Student: How does this starting nanobody sit on NarL, the bacterial nitrate/nitrite response regulator?

Target: MATRPGSIDELTPREMDVLRLLGQGLPNRQIAARLDINERTVKYHVSAILAKLEASNRTEAIMRAIERGLITLEG

Starting binder: EVQLVESGGGLVQPGGSLRLSCAASDYISNFPILGWYRQAPGKGREFVAAIFRGDNTDYADSVKGRFTISRDNSKNTVYLQMNSLRAEDTAVYYCAAATGGRNSRVYWGQGTQVTVSS

Predicted starting complex, target first:
């Protein structure tokens, strides 16, 4: 079944973990270290997040997620 | 409440440069993300550039190498240096600030017009 544009209900728990770390401004290498996975796996998650949030880059995805109330940033 | 006020827009010839400024009503060092977006008439708001608390930056592909985001915490100001301007850069440019904490949100300025025309 085709996913609906802009739906966050399509993000997996791991994709949510990655998205929160993206919101801290961490490069993929540091995200990989924090989650104890390889950087290639982080890149795959970022690509999926971009597609699901219909964002052209990681920062647009983060900002859309904040505006939609899907994540919060560290204060 | 956070207030953001953009300035520095104007009319410029293709190939020209402009520097936009965004003054914030709160310490900009407190925001995890500061950024610039733009909106041409009849189009949606498009990401341009962002600077994170740790000074990492990100840019839309269409502006990489031509635009530079920076900040001066002592002046509570975010800048967008725009070089090699093109007609497609014509838009209202908005400053954005994302707050942290339990109730993260994005604040937007009122915008400043940039027009690139021969």
């Amino acid at each position: 079944m085709a996913t609906r544009p802009g739906s966050i209900d399509e993000l997996t728990p791991r994709e949510m973990d990655v998205l929160r770390l993206l919101g801290q401004g961490l490069p993929n290498r540091q995200i990989a270290a924090r989650l104890d996975i390889n950087e290639r796996t982080v890149k795959y998650h970022v690509s999926a997040i971009l597609a699901k949030l219909e964002a052209s880059n990681r920062t647009e995805a983060i900002m859309r997620a904040i505006e939609r109330g899907l994540i919060t940033l560290e204060g | 409440e956070v207030q953001l006020v953009e300035s520095g827009g104007g009319l410029v010839q293709p190939g020209g440069s402009l520097r936009l400024s965004c003054a914030a009503s709160d310490y900009i060092s407190n925001f995890p993300i500061l950024g610039w977006y733009r909106q041409a008439p009849g189009k949606g708001r498009e990401f341009v550039a962002a600077i994170f608390r740790g000074d990492n930056t990100d840019y839309a592909d269409s502006v990489k190498g031509r635009f530079t985001i920076s900040r001066d915490n002592s002046k509570n100001t975010v800048y967008l240096q725009m070089n090699s301007l093109r007609a497609e850069d014509t838009a209202v440019y908005y400053c954005a600030a994302a707050t942290g904490g339990r109730n993260s949100r994005v604040y937007w300025g009122q915008g400043t017009q940039v027009t690139v025309s021969s």

Tutor: All structures and binding outcomes here are computed, not measured. Numbering is sequential along each chain, with no antibody scheme.

The binder's framework meets a largely helical surface: Phe47 rests on target Asn57, Thr59 and Glu60, Tyr37 touches target Met63, and Trp108 hydrogen-bonds to target Glu67. In the CDR1 loop, Pro32 and Ile33 cover target Leu73, with Ile33 also reaching Met63.

In CDR2, Ala50, Phe52 and Asp58 gather around target Thr59, and Asp58 hydrogen-bonds to its side chain and backbone. Asn56 and Arg53 bond to the target backbone at Gly25 and Gly75, respectively. In CDR3, Gly101 and Ser104 bond to the backbone of target Leu73, while Val106 lies against target Met63, Ile66 and Glu67.

Student: With that as the reference, what about lysine in place of binder Tyr59 and aspartate in place of Ser104?

Tutor: This is a poorer predicted binder. Asp104 loses serine's hydrogen bond to target Leu73, and Lys59 gives up a faint contact with target Asn57. Aspartate's side chain normally cannot donate a hydrogen bond, which may matter, though the swaps are not separated.

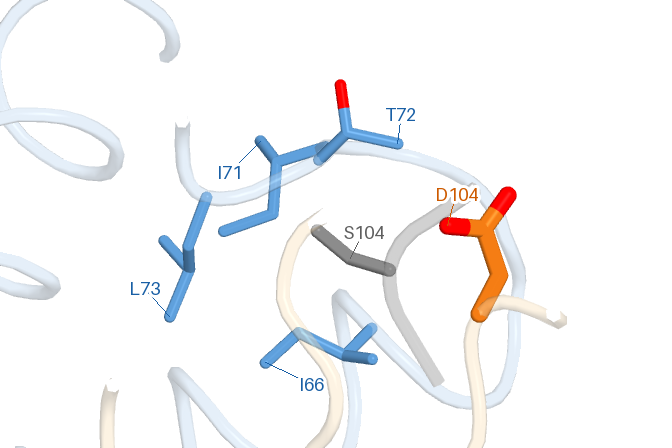
Aspartate in place of Ser104 near target Ile66, Ile71, Thr72 and Leu73, with the old side chain gray, the new orange and the target blue. Here and below, any dashes link polar atoms that lie close in one sampled model; some don't hold up in repeat predictions, and the text doesn't count them.

Student: And threonine in place of Asp58, with leucine in place of CDR3's Thr99?

Tutor: The pair is expected to hurt. No reliable pose emerges, so the new contacts are unknown. Thr99 only grazes target Leu73, making the removal of Asp58, with its bonds to target Thr59, the likelier cause.

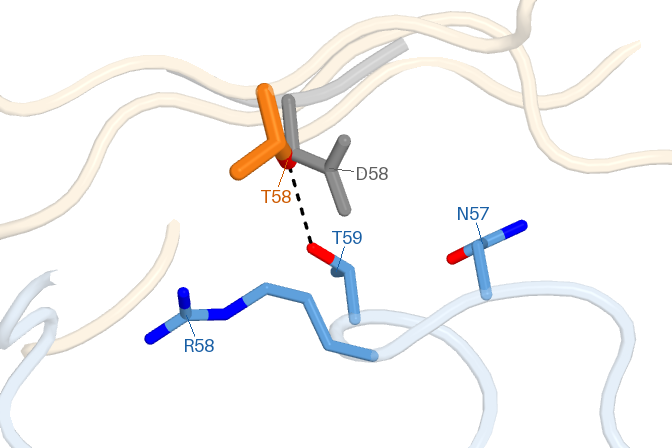
Threonine in place of Asp58, beside target Asn57, Arg58 and Thr59.

Student: What about glycine in place of Asp55, alanine in place of Gly100 and isoleucine in place of Val106?

Tutor: This is a better predicted binder, and all three swaps enter the reference. Position 55 in CDR2 still has no steady contact, and 100 in CDR3 still skims the target's tail. Ile106 meets target Met63, Ile66 and Glu67 as valine does, while Trp108 loses its bond. The extra carbon may fill that patch better, but no single swap can take the credit.

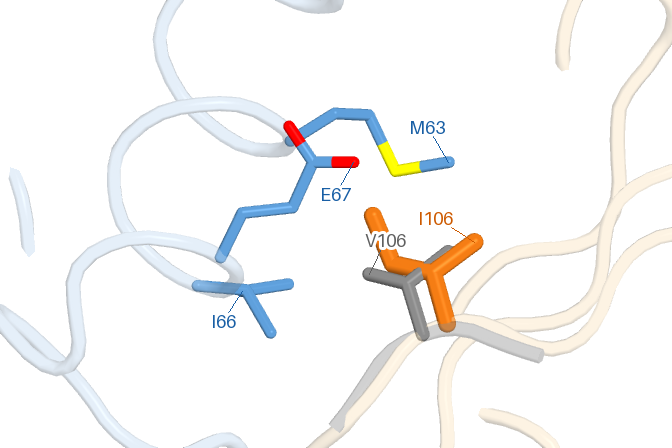
Isoleucine in place of Val106, beside target Met63, Ile66 and Glu67.

Student: How about serine in place of Arg53, with alanine in place of both Thr99 and Ser104?

Tutor: Together they are expected to hurt. Ser53 lacks arginine's bond to target Gly75, and Ala104 touches target Thr72 but has no hydroxyl for Leu73. Position 99 stays marginal, so the lost bonds are the plausible cost.

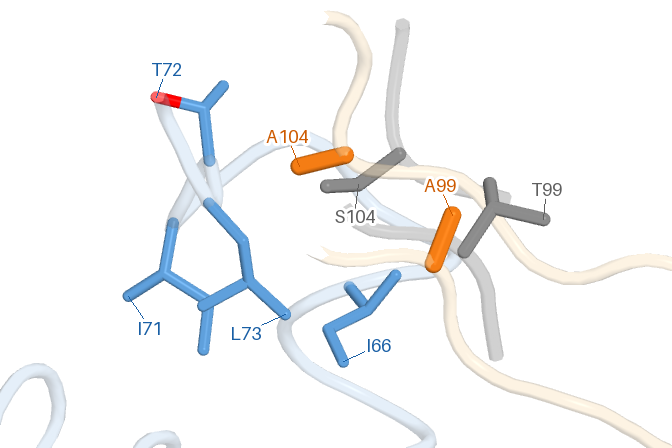
Alanine in place of Ser104 and Thr99, with target Ile66, Ile71, Thr72 and Leu73.

Student: What comes of glutamate in place of Asn56, aspartate in place of Ser104 and lysine in place of Arg105?

Tutor: A far poorer predicted binder. Glu56 loses the bond to target Gly25, Asp104 loses the one to target Leu73, and Lys105 drops a slight contact with target Ile66. Carboxylates probably suit these backbone sites badly.

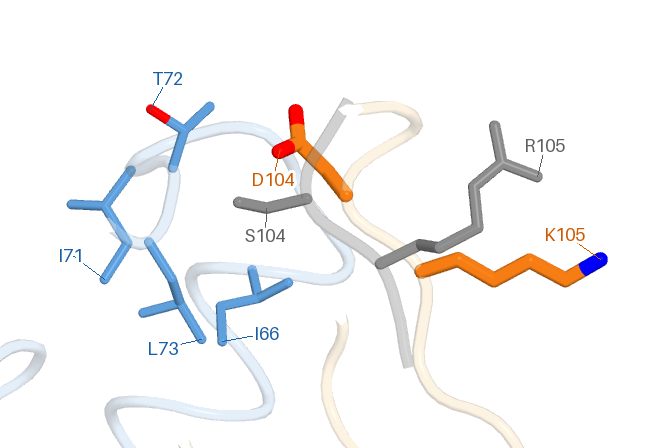
Aspartate in place of Ser104 and lysine in place of Arg105, near target Ile66, Thr72 and Leu73.

Student: And glycine in place of Ser104, with proline in place of Ile106?

Tutor: That step is expected to hurt greatly. Gly104 has no side chain to engage target Thr72 and Leu73. Pro106 keeps target Met63 and Glu67 but loses Ile66. Both swaps could also alter the shape of CDR3.

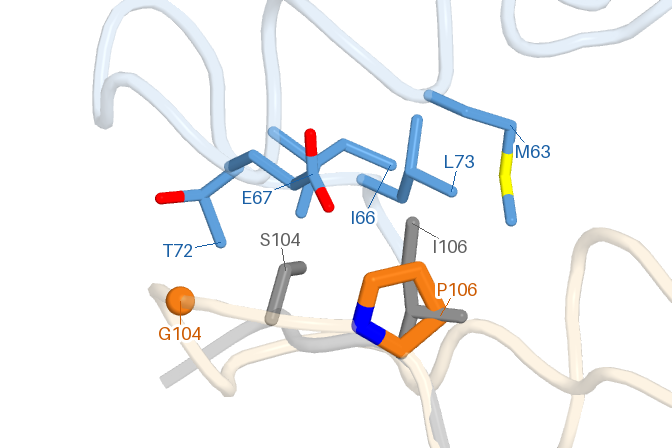
Proline in place of Ile106 and glycine in place of Ser104, with target Met63, Ile66, Glu67, Thr72 and Leu73.

Student: What does tyrosine in place of Arg53 do alone?

Tutor: It makes a poorer predicted binder. The bond to target Gly75 disappears, and tyrosine finds no lasting partner. Arginine's long, flexible side chain seems better able to reach the end of the target chain.

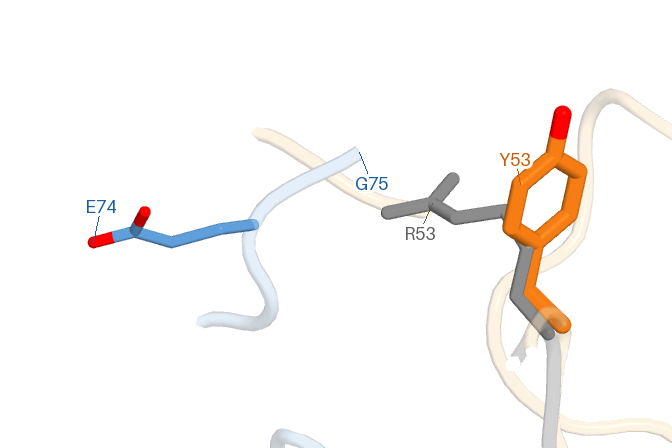
Tyrosine in place of Arg53, near target Glu74 and Gly75.

Student: And leucine in place of Ser104?

Tutor: The result is a far poorer predicted binder. Leucine still touches target Thr72 but cannot supply the bond to Leu73. Because this swap comes alone, it suggests that hydrophobic bulk is no substitute for a small hydroxyl side chain here.

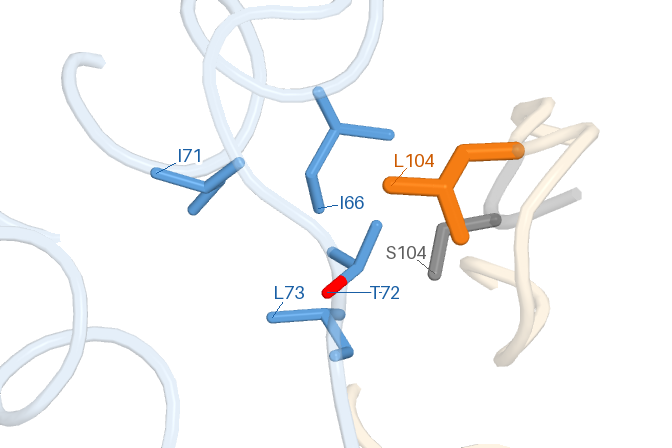
Leucine in place of Ser104, with target Ile66, Ile71, Thr72 and Leu73.

Student: What about arginine in place of CDR1's Asn30, alanine in place of Phe52 and serine in place of Gly54?

Tutor: Predicted binding is about the same, so the reference stays. Positions 30 and 54 have no steady contact before or after. Ala52 loses the ring's contacts with target Gly25 and Ile62, while binder Ile33 picks up target Thr59 and Ile62, perhaps compensating.

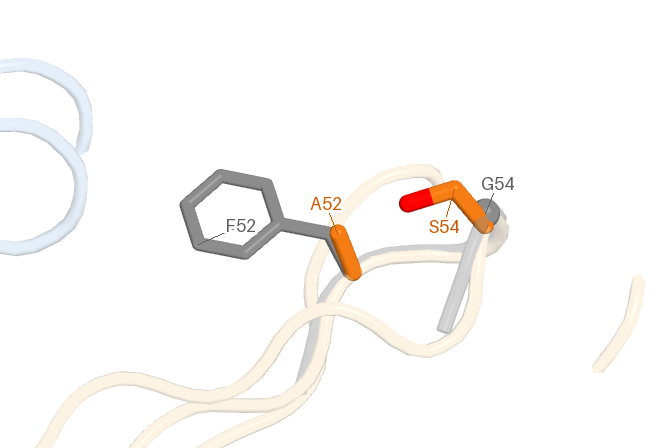
Alanine in place of Phe52 and serine in place of Gly54, with the old binder laid onto the new pose and no target residue near enough to draw.

Student: How does leucine in place of both Ile33 and Phe52 fare?

Tutor: It is expected to hurt a great deal. Leu33 keeps target Met63 but trades Leu73 for Thr59 and Ile62, and Leu52 makes no steady contact. Since the previous step tolerates losing the ring, suspicion falls on position 33, although leucine at 52 could have its own cost.

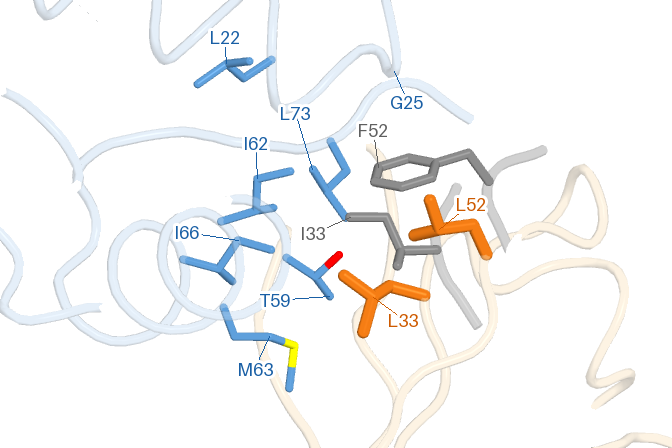
Leucine in place of Ile33 and Phe52, with target residues including Gly25, Thr59, Ile62, Met63 and Leu73.

Student: And methionine in place of Pro32, with glycine in place of Ser104?

Tutor: They give a poorer predicted binder. Met32 keeps target Leu73 and adds Glu74, but Gly104 again lets go of target Thr72 and the Leu73 backbone. The added contact apparently cannot make up for that.

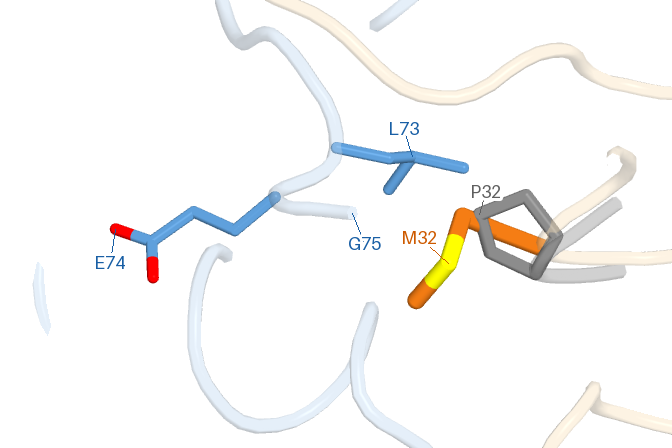
Methionine in place of Pro32, beside target Leu73, Glu74 and Gly75.

Student: What about proline in place of Ile33 and leucine in place of Ile106?

Tutor: This is a much poorer predicted binder. Pro33 leaves target Leu73 for Ile62 and Ile66, while Leu106 loses target Ile66. The bonds from binder Arg53 and Gly101 also vanish, suggesting a wider disturbance around the target's tail.

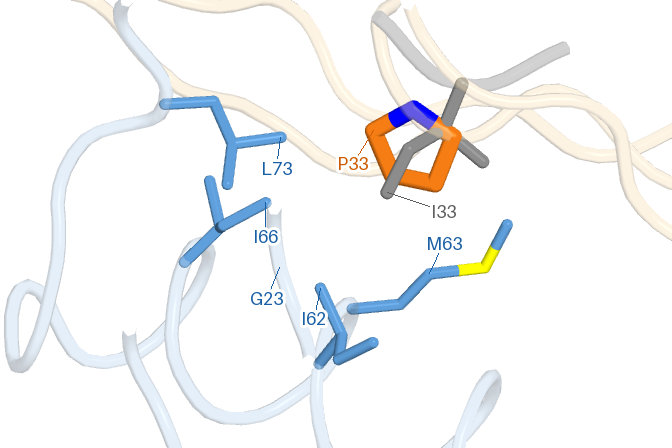
Proline in place of Ile33, with target Gly23, Ile62, Met63, Ile66 and Leu73.

Student: And serine in place of Gly101?

Tutor: That swap is expected to hurt. The backbone-to-backbone bond with target Leu73 gives way to glancing contact with Thr72 and Leu73. Glycine may allow a turn or a close approach that a side chain obstructs.

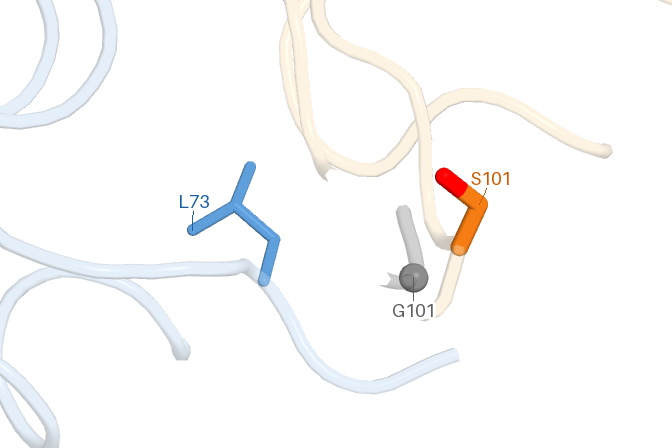
Serine in place of Gly101, beside target Leu73.

Student: What happens with tryptophan in place of Thr99?

Tutor: The design becomes a poorer predicted binder. Threonine's light touch on target Leu73 goes, and the large ring finds no steady partner. CDR2 gains some packing, so the contacts do not readily explain this outcome.

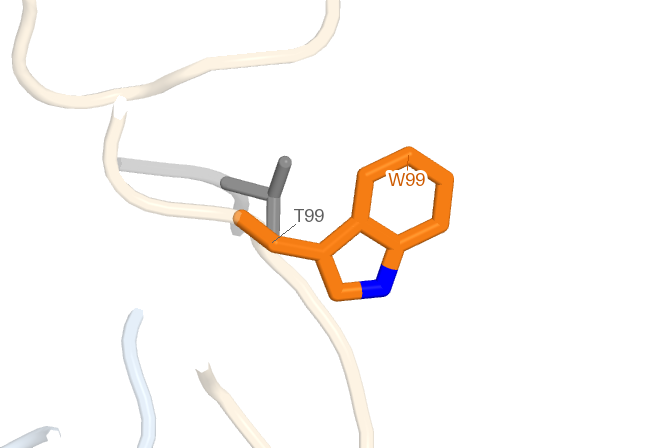
Tryptophan in place of Thr99, with no target residue near enough to draw.

Student: How about leucine in place of Gly54 and threonine in place of Ser104?

Tutor: The pair is expected to help, and both join the reference. Thr104 preserves the bond to target Leu73 and extends its packing from Thr72 to Ile66 and Leu73. Leu54, in CDR2, now brushes target Gln24 and Leu26. Keeping the hydroxyl while adding a methyl group is a plausible benefit, though Leu54 may contribute too.

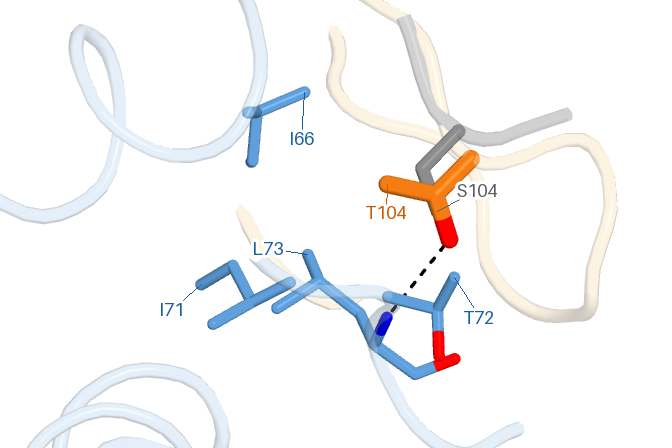
Threonine in place of Ser104, with target Ile66, Ile71, Thr72 and Leu73.

Student: And serine in place of Ile33, glutamine in place of Asp58 and serine in place of binder Tyr59?

Tutor: These are expected to hurt severely. The pose is too uncertain for contacts to be read. Removing both Ile33's hydrophobic surface and the carboxylate that holds target Thr59 could explain it, but their shares are unknown.

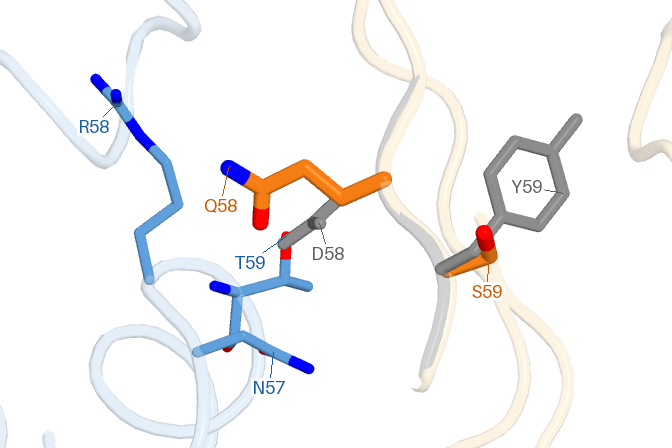
Glutamine in place of Asp58 and serine in place of Tyr59, laid onto the earlier design's pose near target Asn57, Arg58 and Thr59.

Student: What does tyrosine in place of Arg53 do in the current reference?

Tutor: Again it yields a poorer predicted binder. The bond to target Gly75 is lost with nothing in return, strengthening the case for arginine.

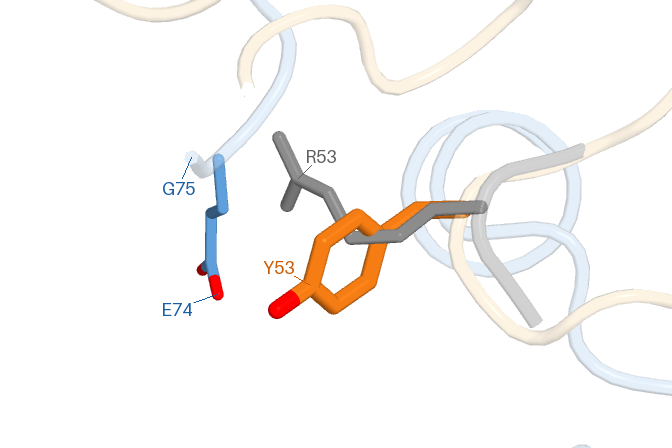
Tyrosine in place of Arg53, with target Glu74 and Gly75.

Student: And phenylalanine in place of Pro32?

Tutor: It is a far poorer predicted binder. The ring spreads beyond target Leu73 onto Glu74 and Gly75, but binder Arg53 loses its bond there. The ring may crowd the tail, or CDR1 may need proline's rigidity.

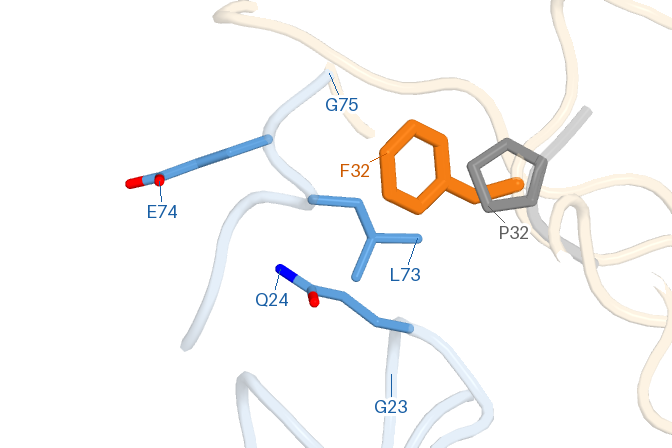
Phenylalanine in place of Pro32, with target Gly23, Gln24, Leu73, Glu74 and Gly75.

Student: What about threonine in place of Asn56?

Tutor: This swap is expected to help, and the reference takes it. Like asparagine, threonine lies against target Gly25 and bonds to its backbone, so the contacts do not explain the gain. A less flexible side chain might hold that bond more readily.

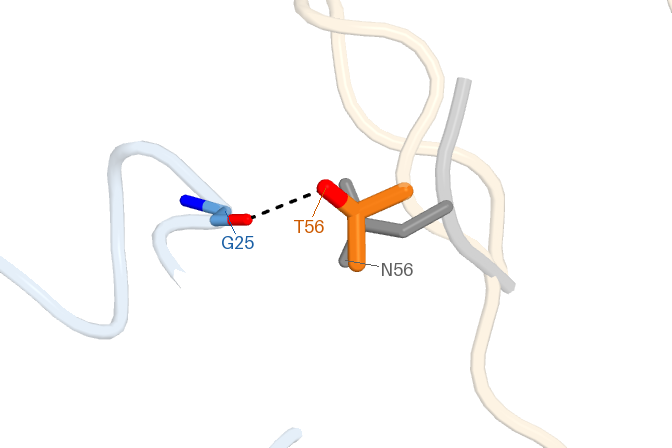
Threonine in place of Asn56, beside target Gly25.

Student: Which design is best overall?

Tutor: The one carrying Leu54, Gly55, Thr56, Ala100, Thr104 and Ile106. It is a far better predicted binder than the start, with a confidently modelled interface.

Final binder: EVQLVESGGGLVQPGGSLRLSCAASDYISNFPILGWYRQAPGKGREFVAAIFRLGTTDYADSVKGRFTISRDNSKNTVYLQMNSLRAEDTAVYYCAAATAGRNTRIYWGQGTQVTVSS

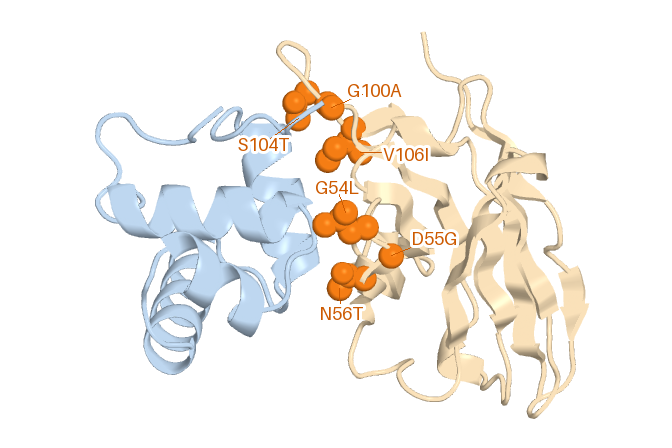
The final complex, with the target pale blue, the binder pale orange and side chains that differ from the start as orange spheres.

Student: So what does this target want from a binder?

Tutor: The predictions favor hydrogen bonds to its exposed backbone, supported by compact hydrophobic packing. Target Leu73 is central: binder Pro32 and Ile33 cover it, while Gly101 and a small hydroxyl side chain at 104, threonine in the best design, bond to its backbone. In CDR2, they favor arginine at 53 for target Gly75, threonine at 56 for target Gly25 and probably aspartate at 58 for target Thr59. Along the helix, isoleucine at 106 suits target Met63 and Ile66, with framework Tyr37 and Phe47 in support.

They disfavor removing the hydroxyl at 104, tyrosine at 53, serine at 101 and large rings at 32 or 99. Every design that replaces Ile33 or Asp58 is also a poorer predicted binder, though those swaps never come alone. Above all, the predictions argue against trading a bond to the target's backbone for extra bulk.